The target is Spx, a regulatory protein from Alphaproteobacteria, and the binder is a nanobody (VHH).

Target sequence: MIVVYGLKNCDSCRKALKWLAAEGLTARLVDVRAEPPTRETVAAWCRAVGWETLLNRRGTTWRGLDDAAKAEVDESRAIDLIVAHPALMKRPLIENGGRVTVGFDARVQASLGH

Starting nanobody: ELQLVESGGGLVQAGGSLTVSCAASGSTSSIYLMGWSRQAPGKERELVAEIFFDGGLNYADTVKGRFTISRDNAKNTLYLQMNSLKPEDTAMYYCAAYTLDSRTDQMKLYWGQGTQVTVSG

This is the structural model for those sequences.
């Protein structure tokens, strides 16, 4: 089972869902605003892809944080930030069996095809 | 289950206009997006335009400013208004719909049979 974590109206998530359907691949969308990930889930994702890969430090949610929250982020703080603010998670996050990927480019598409 | 039926294709002079339609029936409440793709002889099918459930729009660069996609939700009908037509727009135009099933969260793709648009120049 392929699971897409993100937002129903996010452009990258829309592209991923369209591609999966066009390839005949069964996938489920999990809206992280409606079903926020647990700390344990985010921690597992960080172990799989690295917190620097998972944490979105370029969006308006990140820019809206105070300086103390942004200082010297490590894995534990990145997990706490994403749990508190699901919008700080890069989208889409895609689970395929035991594999986890972030984003949707040609490399991710190749890994989902097989 | 979703069925898509295109209509409105035909022969039109270069510079002219034409509207094609796509009627959707069946599980229309689960439609996530609808769109138009086209395939010219000897070419790959290419996206022309699409409209998302929330009204978001996407157009191929080759048709921006000339084509307008719209949807009548009450009639479950998708439209493509094509203006300033060129011979290069000659193709079979296909309606597509992607559904997101609320029960299974599965996305599926449906195609219509197509309607031919021929632009004589």
């Amino acid at each position: 089972m392929i699971v897409v974590y993100g937002l129903k109206n996010c452009d990258s998530c829309r592209k991923a869902l369209k591609w999966l359907a066009a390839e005949g691949l069964t996938a489920r969308l999990v809206d992280v605003r409606a079903e926020p990930p647990t700390r344990e889930t985010v921690a597992a994702w960080c172990r799989a892809v690295g917190w620097e890969t998972l944490l979105n430090r370029r969006g308006t949610t990140w820019r809206g944080l105070d300086d103390a929250a942004k200082a010297e982020v490590d894995e534990s703080r990145a997990i706490d930030l994403i749990v508190a603010h699901p919008a700080l998670m890069k989208r889409p996050l895609i689970e395929n069996g035991g594999r986890v990927t972030v984003g949707f480019d040609a490399r991710v598409q190749a890994s989902l095809g097989h | 289950e979703l069925q898509l039926v295109e209509s409105g294709g035909g022969l039109v002079q270069a510079g002219g206009s034409l509207t094609v339609s796509c009627a959707a029936s069946g599980s229309t409440s689960s439609i996530y997006l609808m769109g138009w793709s086209r395939q010219a002889p000897g070419k790959e099918r290419e996206l022309v335009a699409e409209i998302f459930f929330d009204g978001g729009l996407n157009y191929a660069d080759t048709v921006k400013g000339r084509f307008t996609i719209s949807r009548d939700n009450a009639k479950n009908t998708l439209y493509l208004q094509m203006n300033s037509l060129k011979p290069e727009d000659t193709a079979m135009y296909y309606c597509a719909a992607y559904t997101l099933d609320s029960r299974t969260d599965q996305m599926k793709l449906y195609w219509g049979q197509g309607t031919q648009v021929t632009v004589s120049g």

The site on Spx spans a helix (R14, L17, K18, A21, A22), a strand (A27 to L29) and nearby loop residues, including K8 and N9. Numbering is sequential along each chain and follows no antibody scheme. Every structure and outcome here is predicted, with no binding measured. Each mutant is built on and compared with the template, the best design so far.

## Mutant 1

Q: The starting nanobody has no reliable pose, so its contacts are unknown. How does Y32R/L109G, in CDR1 and CDR3, fare?

A: It underperforms in silico and is dropped. Its pose is also uncertain, so contacts cannot explain why.

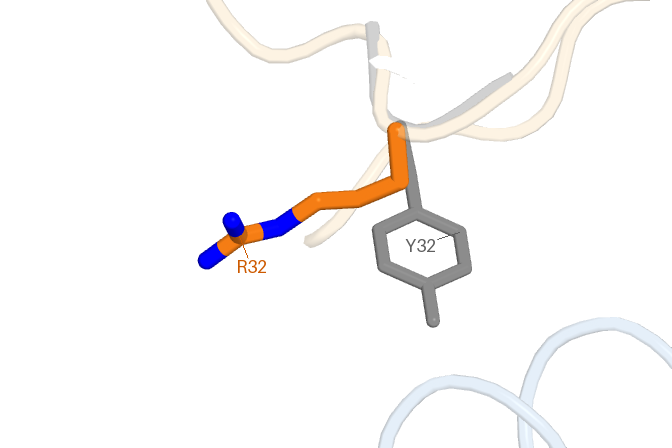
Y32R, with the old binder overlaid on the new pose, the old side chain gray and the new orange; target residues, blue in other close-ups, are too distant to draw. Here and below, any dashes link polar atoms that lie close in one sampled model; the description keeps to bonds found in a majority of the models.

## Mutant 2

Q: D54Y/L109Y puts tyrosines into CDR2 and CDR3, at positions with no established contacts. What follows?

A: The mutant comes out behind in the prediction, again with no dependable pose to interpret. The template stays.

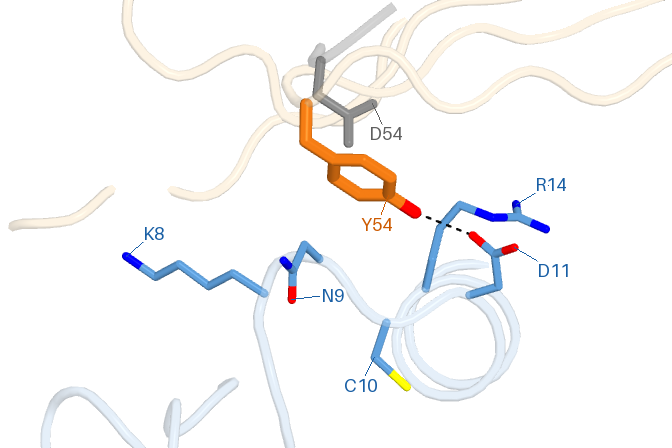
D54Y, with target residues K8 to D11 and R14.

## Mutant 3

Q: D105V/Q106N removes a charge and shortens its neighbor in CDR3, where contacts are likewise unknown. Does it help?

A: No, it underperforms in silico and is set aside. The placement remains too uncertain to suggest a cause.

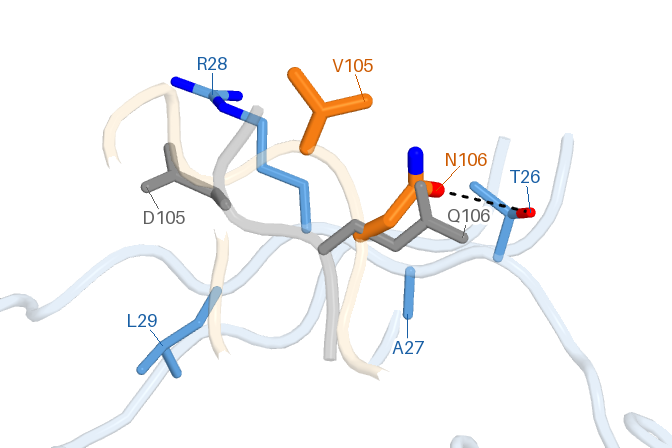
D105V/Q106N, with target residues T26 to L29.

## Mutant 4

Q: Still without known contacts, F52I/D105Q replaces a CDR2 ring with a branched chain and a CDR3 acid with an amide. What happens?

A: It comes out far ahead in the prediction and becomes the template. A credible pose appears: I52 rests against target R14, while Q105 lies along target R28 and L29, making a backbone-to-backbone hydrogen bond with L29. Better fit at the helix or the strand may be responsible, but neither mutation is tested alone.

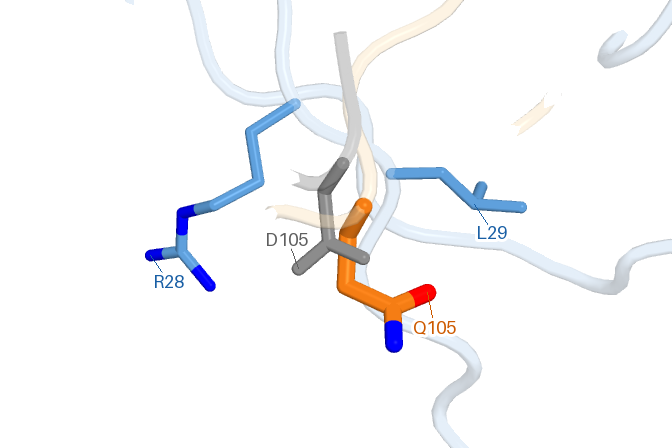
D105Q, with target R28 and L29.

## Mutant 5

Q: In CDR1, Y32 touches target K8 and R14 and hydrogen-bonds to the K8 backbone, while L33 meets target R14 and K18. What does Y32E/L33Q do?

A: It underperforms in silico and is not kept. E32 forms a salt bridge with R14 but loses K8, and Q33 retains only K18. Other contacts shift, with binder I52 leaving R14. The new charge pair probably cannot repay the lost packing and hydrogen bond.

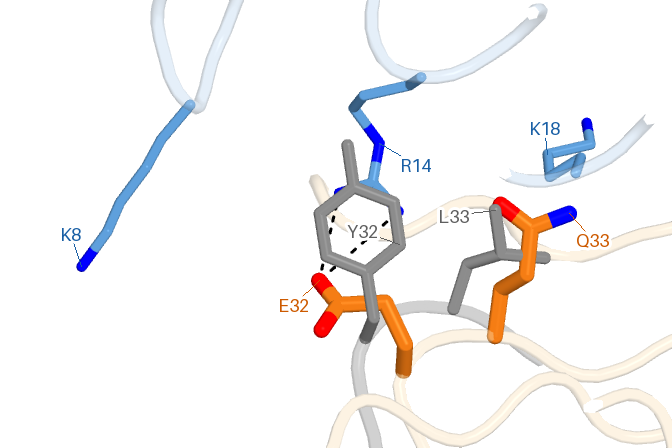
Y32E/L33Q, with target K8, R14 and K18.

## Mutant 6

Q: F53 in CDR2 touches target K8 and N9, and binder Q105 lies along the target strand. How does F53Y/Q105R compare?

A: Outperforming the template in silico, it takes its place. Y53 contacts K8. R105 keeps the strand contacts and adds a salt bridge to target E35, though it sits near the positive R28. Either mutation could carry the gain.

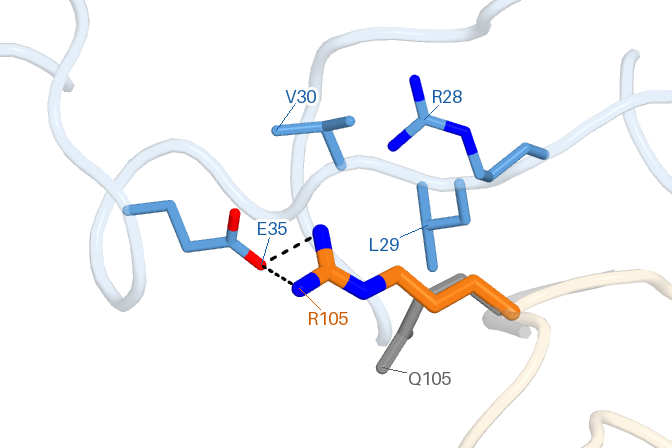
Q105R, with target R28, L29, V30 and E35.

## Mutant 7

Q: Binder Y53 rests on target K8, and Y98 in CDR3 on target K18 and A21. What comes of Y53R/Y98F?

A: It falls far behind in the prediction, and the template stands. The pose changes, leaving R53 without a steady partner and F98 against target R14, K15 and K18. Arginine may be unwelcome near the positive K8, though the lost hydroxyl at 98 could also matter.

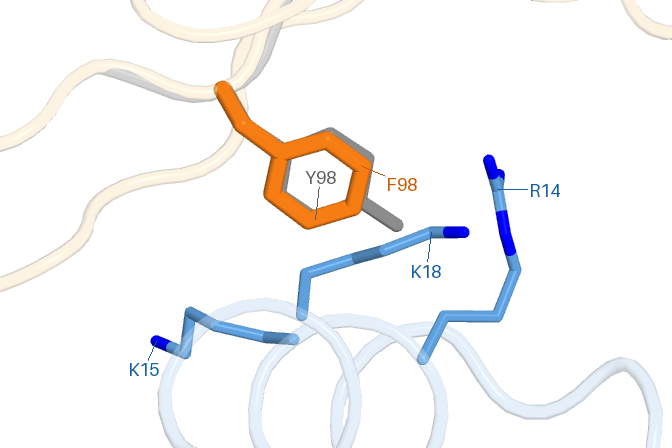
Y98F, with the old binder overlaid on the new pose, beside target R14, K15 and K18.

## Mutant 8

Q: Binder Y98 contacts the target helix, and R105 the strand and E35. What is the effect of Y98F/R105M?

A: It underperforms by a wide margin in silico and is discarded. No reliable pose remains, so the two effects cannot be separated here.

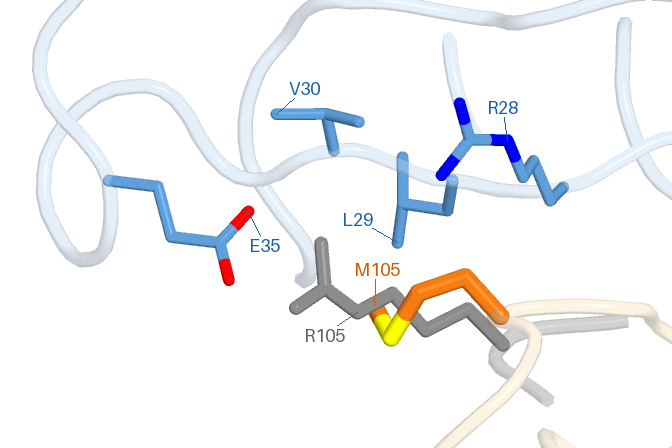
R105M, with target R28, L29, V30 and E35.

## Mutant 9

Q: Y98F alone removes just a hydroxyl from the ring against target K18 and A21. Does that matter?

A: Yes, the mutant comes out far behind in the prediction, and Y98 stays. The pose becomes uncertain, so this mutation could account for the previous two results. The hydroxyl seems important, although the modelled contacts do not show why.

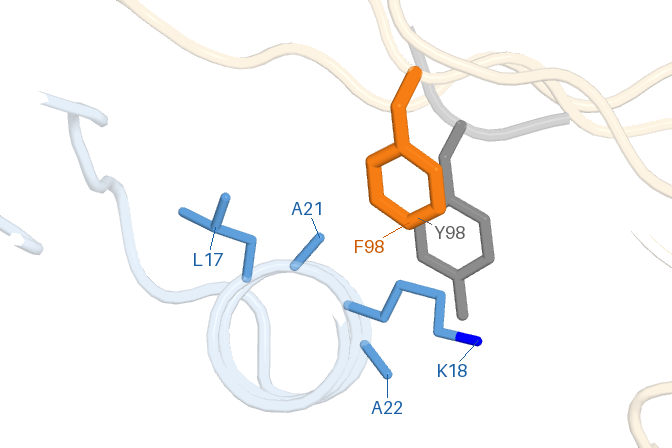
Y98F, with target L17, K18, A21 and A22.

## Mutant 10

Q: D54 in CDR2 only grazes target N9. How does D54E, one carbon longer, perform?

A: In silico it underperforms badly, losing any dependable pose, and is dropped. So faint a contact does not explain the loss; aspartate may instead support the loop's shape.

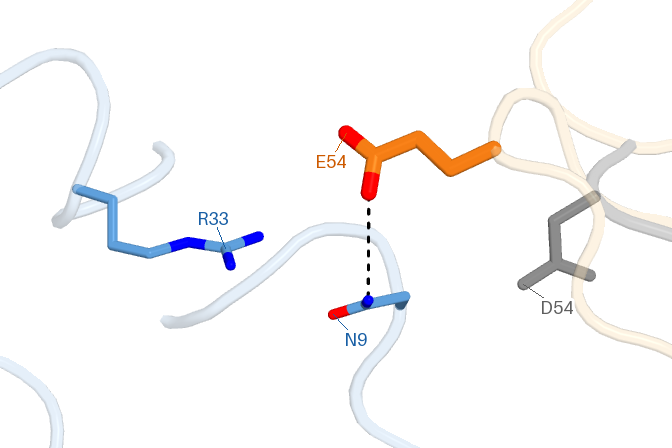
D54E, with target N9 and R33.

## Mutant 11

Q: Binder Y53 touches target K8, while R105 bonds with target L29 and E35. Where does Y53F/R105P land?

A: It lands far behind in the prediction, leaving the template unchanged. F53 still meets K8, but P105 touches only target R28. Binder Y32 also loses a hydrogen bond to R14, and L100 leaves K8. Proline lacks a backbone NH and plausibly disrupts strand pairing, though Y53F may contribute.

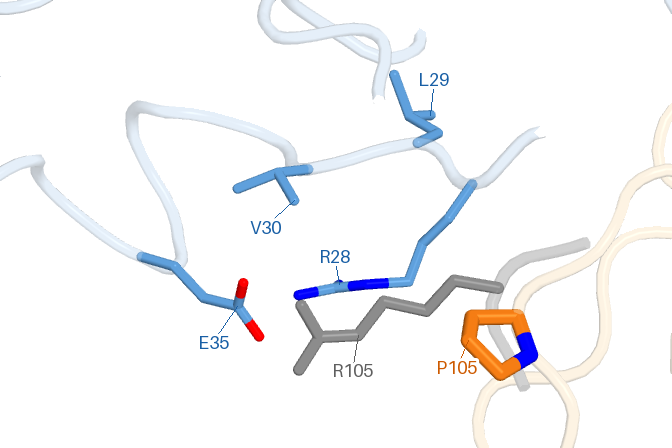
R105P, with target R28, L29, V30 and E35.

## Mutant 12

Q: Y98N/R105K replaces the ring on target K18 and A21 with an amide, and the arginine near target E35 with lysine. What results?

A: The mutant greatly underperforms in silico and is not kept. It has no trustworthy pose. Losing Y98 is a likely cause, but lysine is not tested separately.

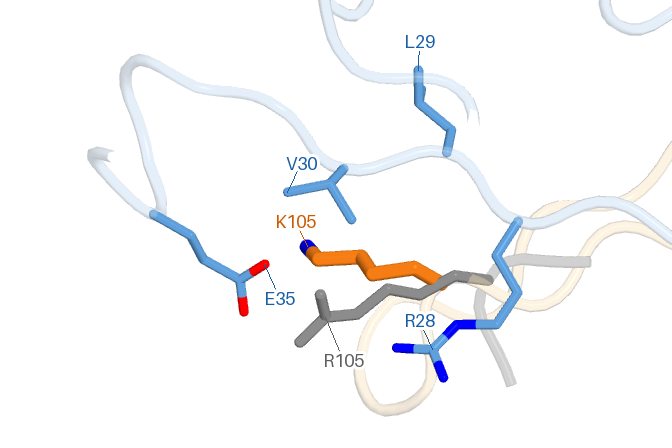
R105K, with target R28, L29, V30 and E35.

## Mutant 13

Q: E50 in CDR2 forms a salt bridge with target K18. What does E50D, with the same charge, do?

A: The prediction puts it far behind, so E50 stays. The pose is no longer reliable, perhaps because the shorter acid cannot reach K18.

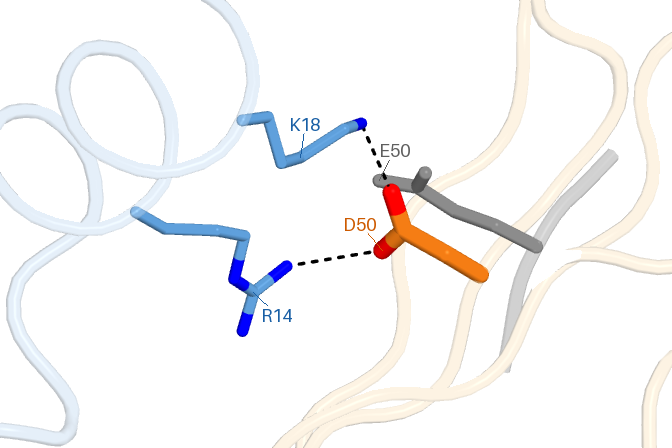
E50D, with target R14 and K18.

## Mutant 14

Q: Binder R105 pairs with target L29 and E35 while lying against R28. How does reverting it, R105Q, fare?

A: It outperforms the template in silico and replaces it. Q105 keeps the packing and backbone bond with L29. Relief from repulsion by R28 may outweigh the lost salt bridge. This design differs from mutant 4 only by F53Y, which points to that tyrosine as the useful part of mutant 6.

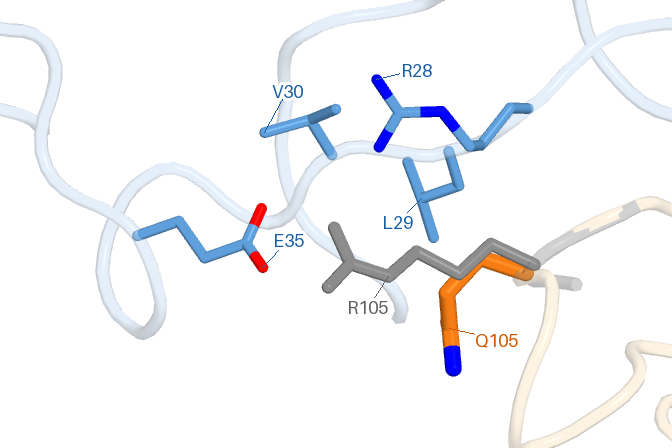
R105Q, with target R28, L29, V30 and E35.

## Mutant 15

Q: K108 in CDR3 just brushes target A21. What does K108Y bring?

A: It comes out behind in the prediction and is dropped. Y108 also makes little contact with A21, while binder M107 gains a backbone hydrogen bond with target A27. These contacts leave the decline unexplained.

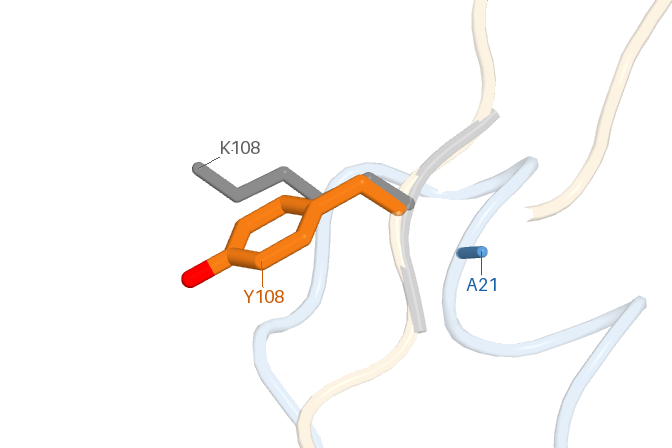
K108Y, with target A21.

## Mutant 16

Q: In CDR3, L100 sits against target K8 and L29, and M107 against target L17. How does L100Y/M107F do?

A: It underperforms heavily in silico, and the template holds. Both rings keep those partners; Y100 adds a hydrogen bond to the L29 backbone, and F107 a backbone bond with target A27. However, binder Q105 shifts its packing from L29 to R28, also bonding to E35, and L109 loses target A22. The bulkier rings may displace the loop.

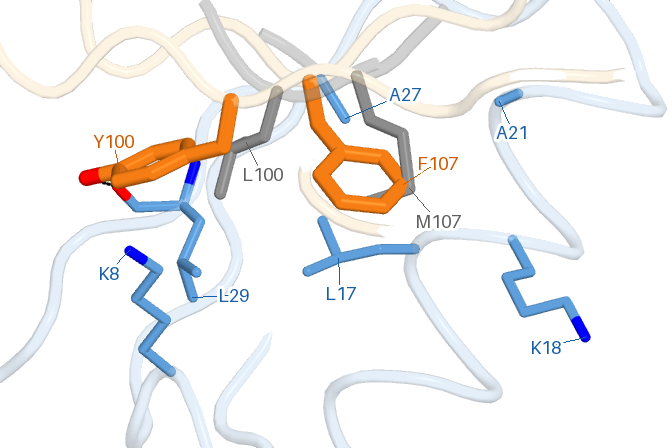
L100Y/M107F, with target K8, L17, K18, A21, A27 and L29.

## What the predictions favor

The best design is mutant 14, which carries F52I/F53Y/D105Q and comes out far ahead of the start in the prediction, with a confidently modelled interface.

Final nanobody: ELQLVESGGGLVQAGGSLTVSCAASGSTSSIYLMGWSRQAPGKERELVAEIIYDGGLNYADTVKGRFTISRDNAKNTLYLQMNSLKPEDTAMYYCAAYTLDSRTQQMKLYWGQGTQVTVSG

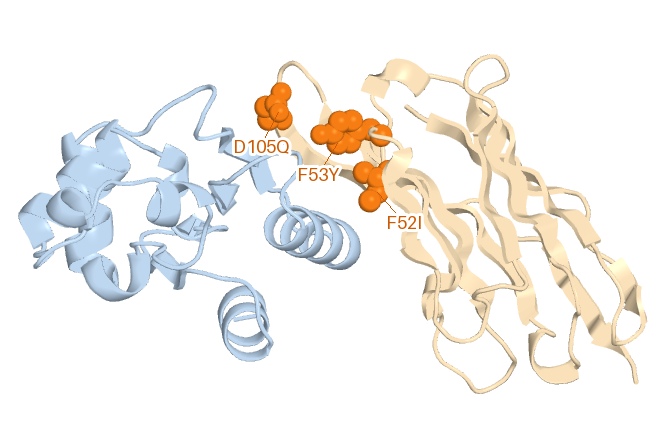
The final complex, with the target pale blue, the binder pale orange and side chains that differ from the start as orange spheres.

Around the target's basic loop and helix, the predictions favor aromatic and aliphatic packing: binder Y32 and Y53 on K8, I52 on R14, and L33 on R14 and K18. They also favor a full-length glutamate at 50 to pair with K18, and tyrosine, hydroxyl included, at 98.

In CDR3, they favor neutral Q105 pairing with the backbone of target L29, supported by nonaromatic hydrophobic residues: L100 on target K8 and L29, M107 on L17, and L109 on A21 and A22.

They disfavor even the conservative E50D, D54E and Y98F, as well as K108Y. Combinations placing glutamate and glutamine at 32 and 33, proline at 105, or rings at 100 and 107 also fall behind. An extra salt bridge or hydrogen bond does not by itself improve predicted binding at this site.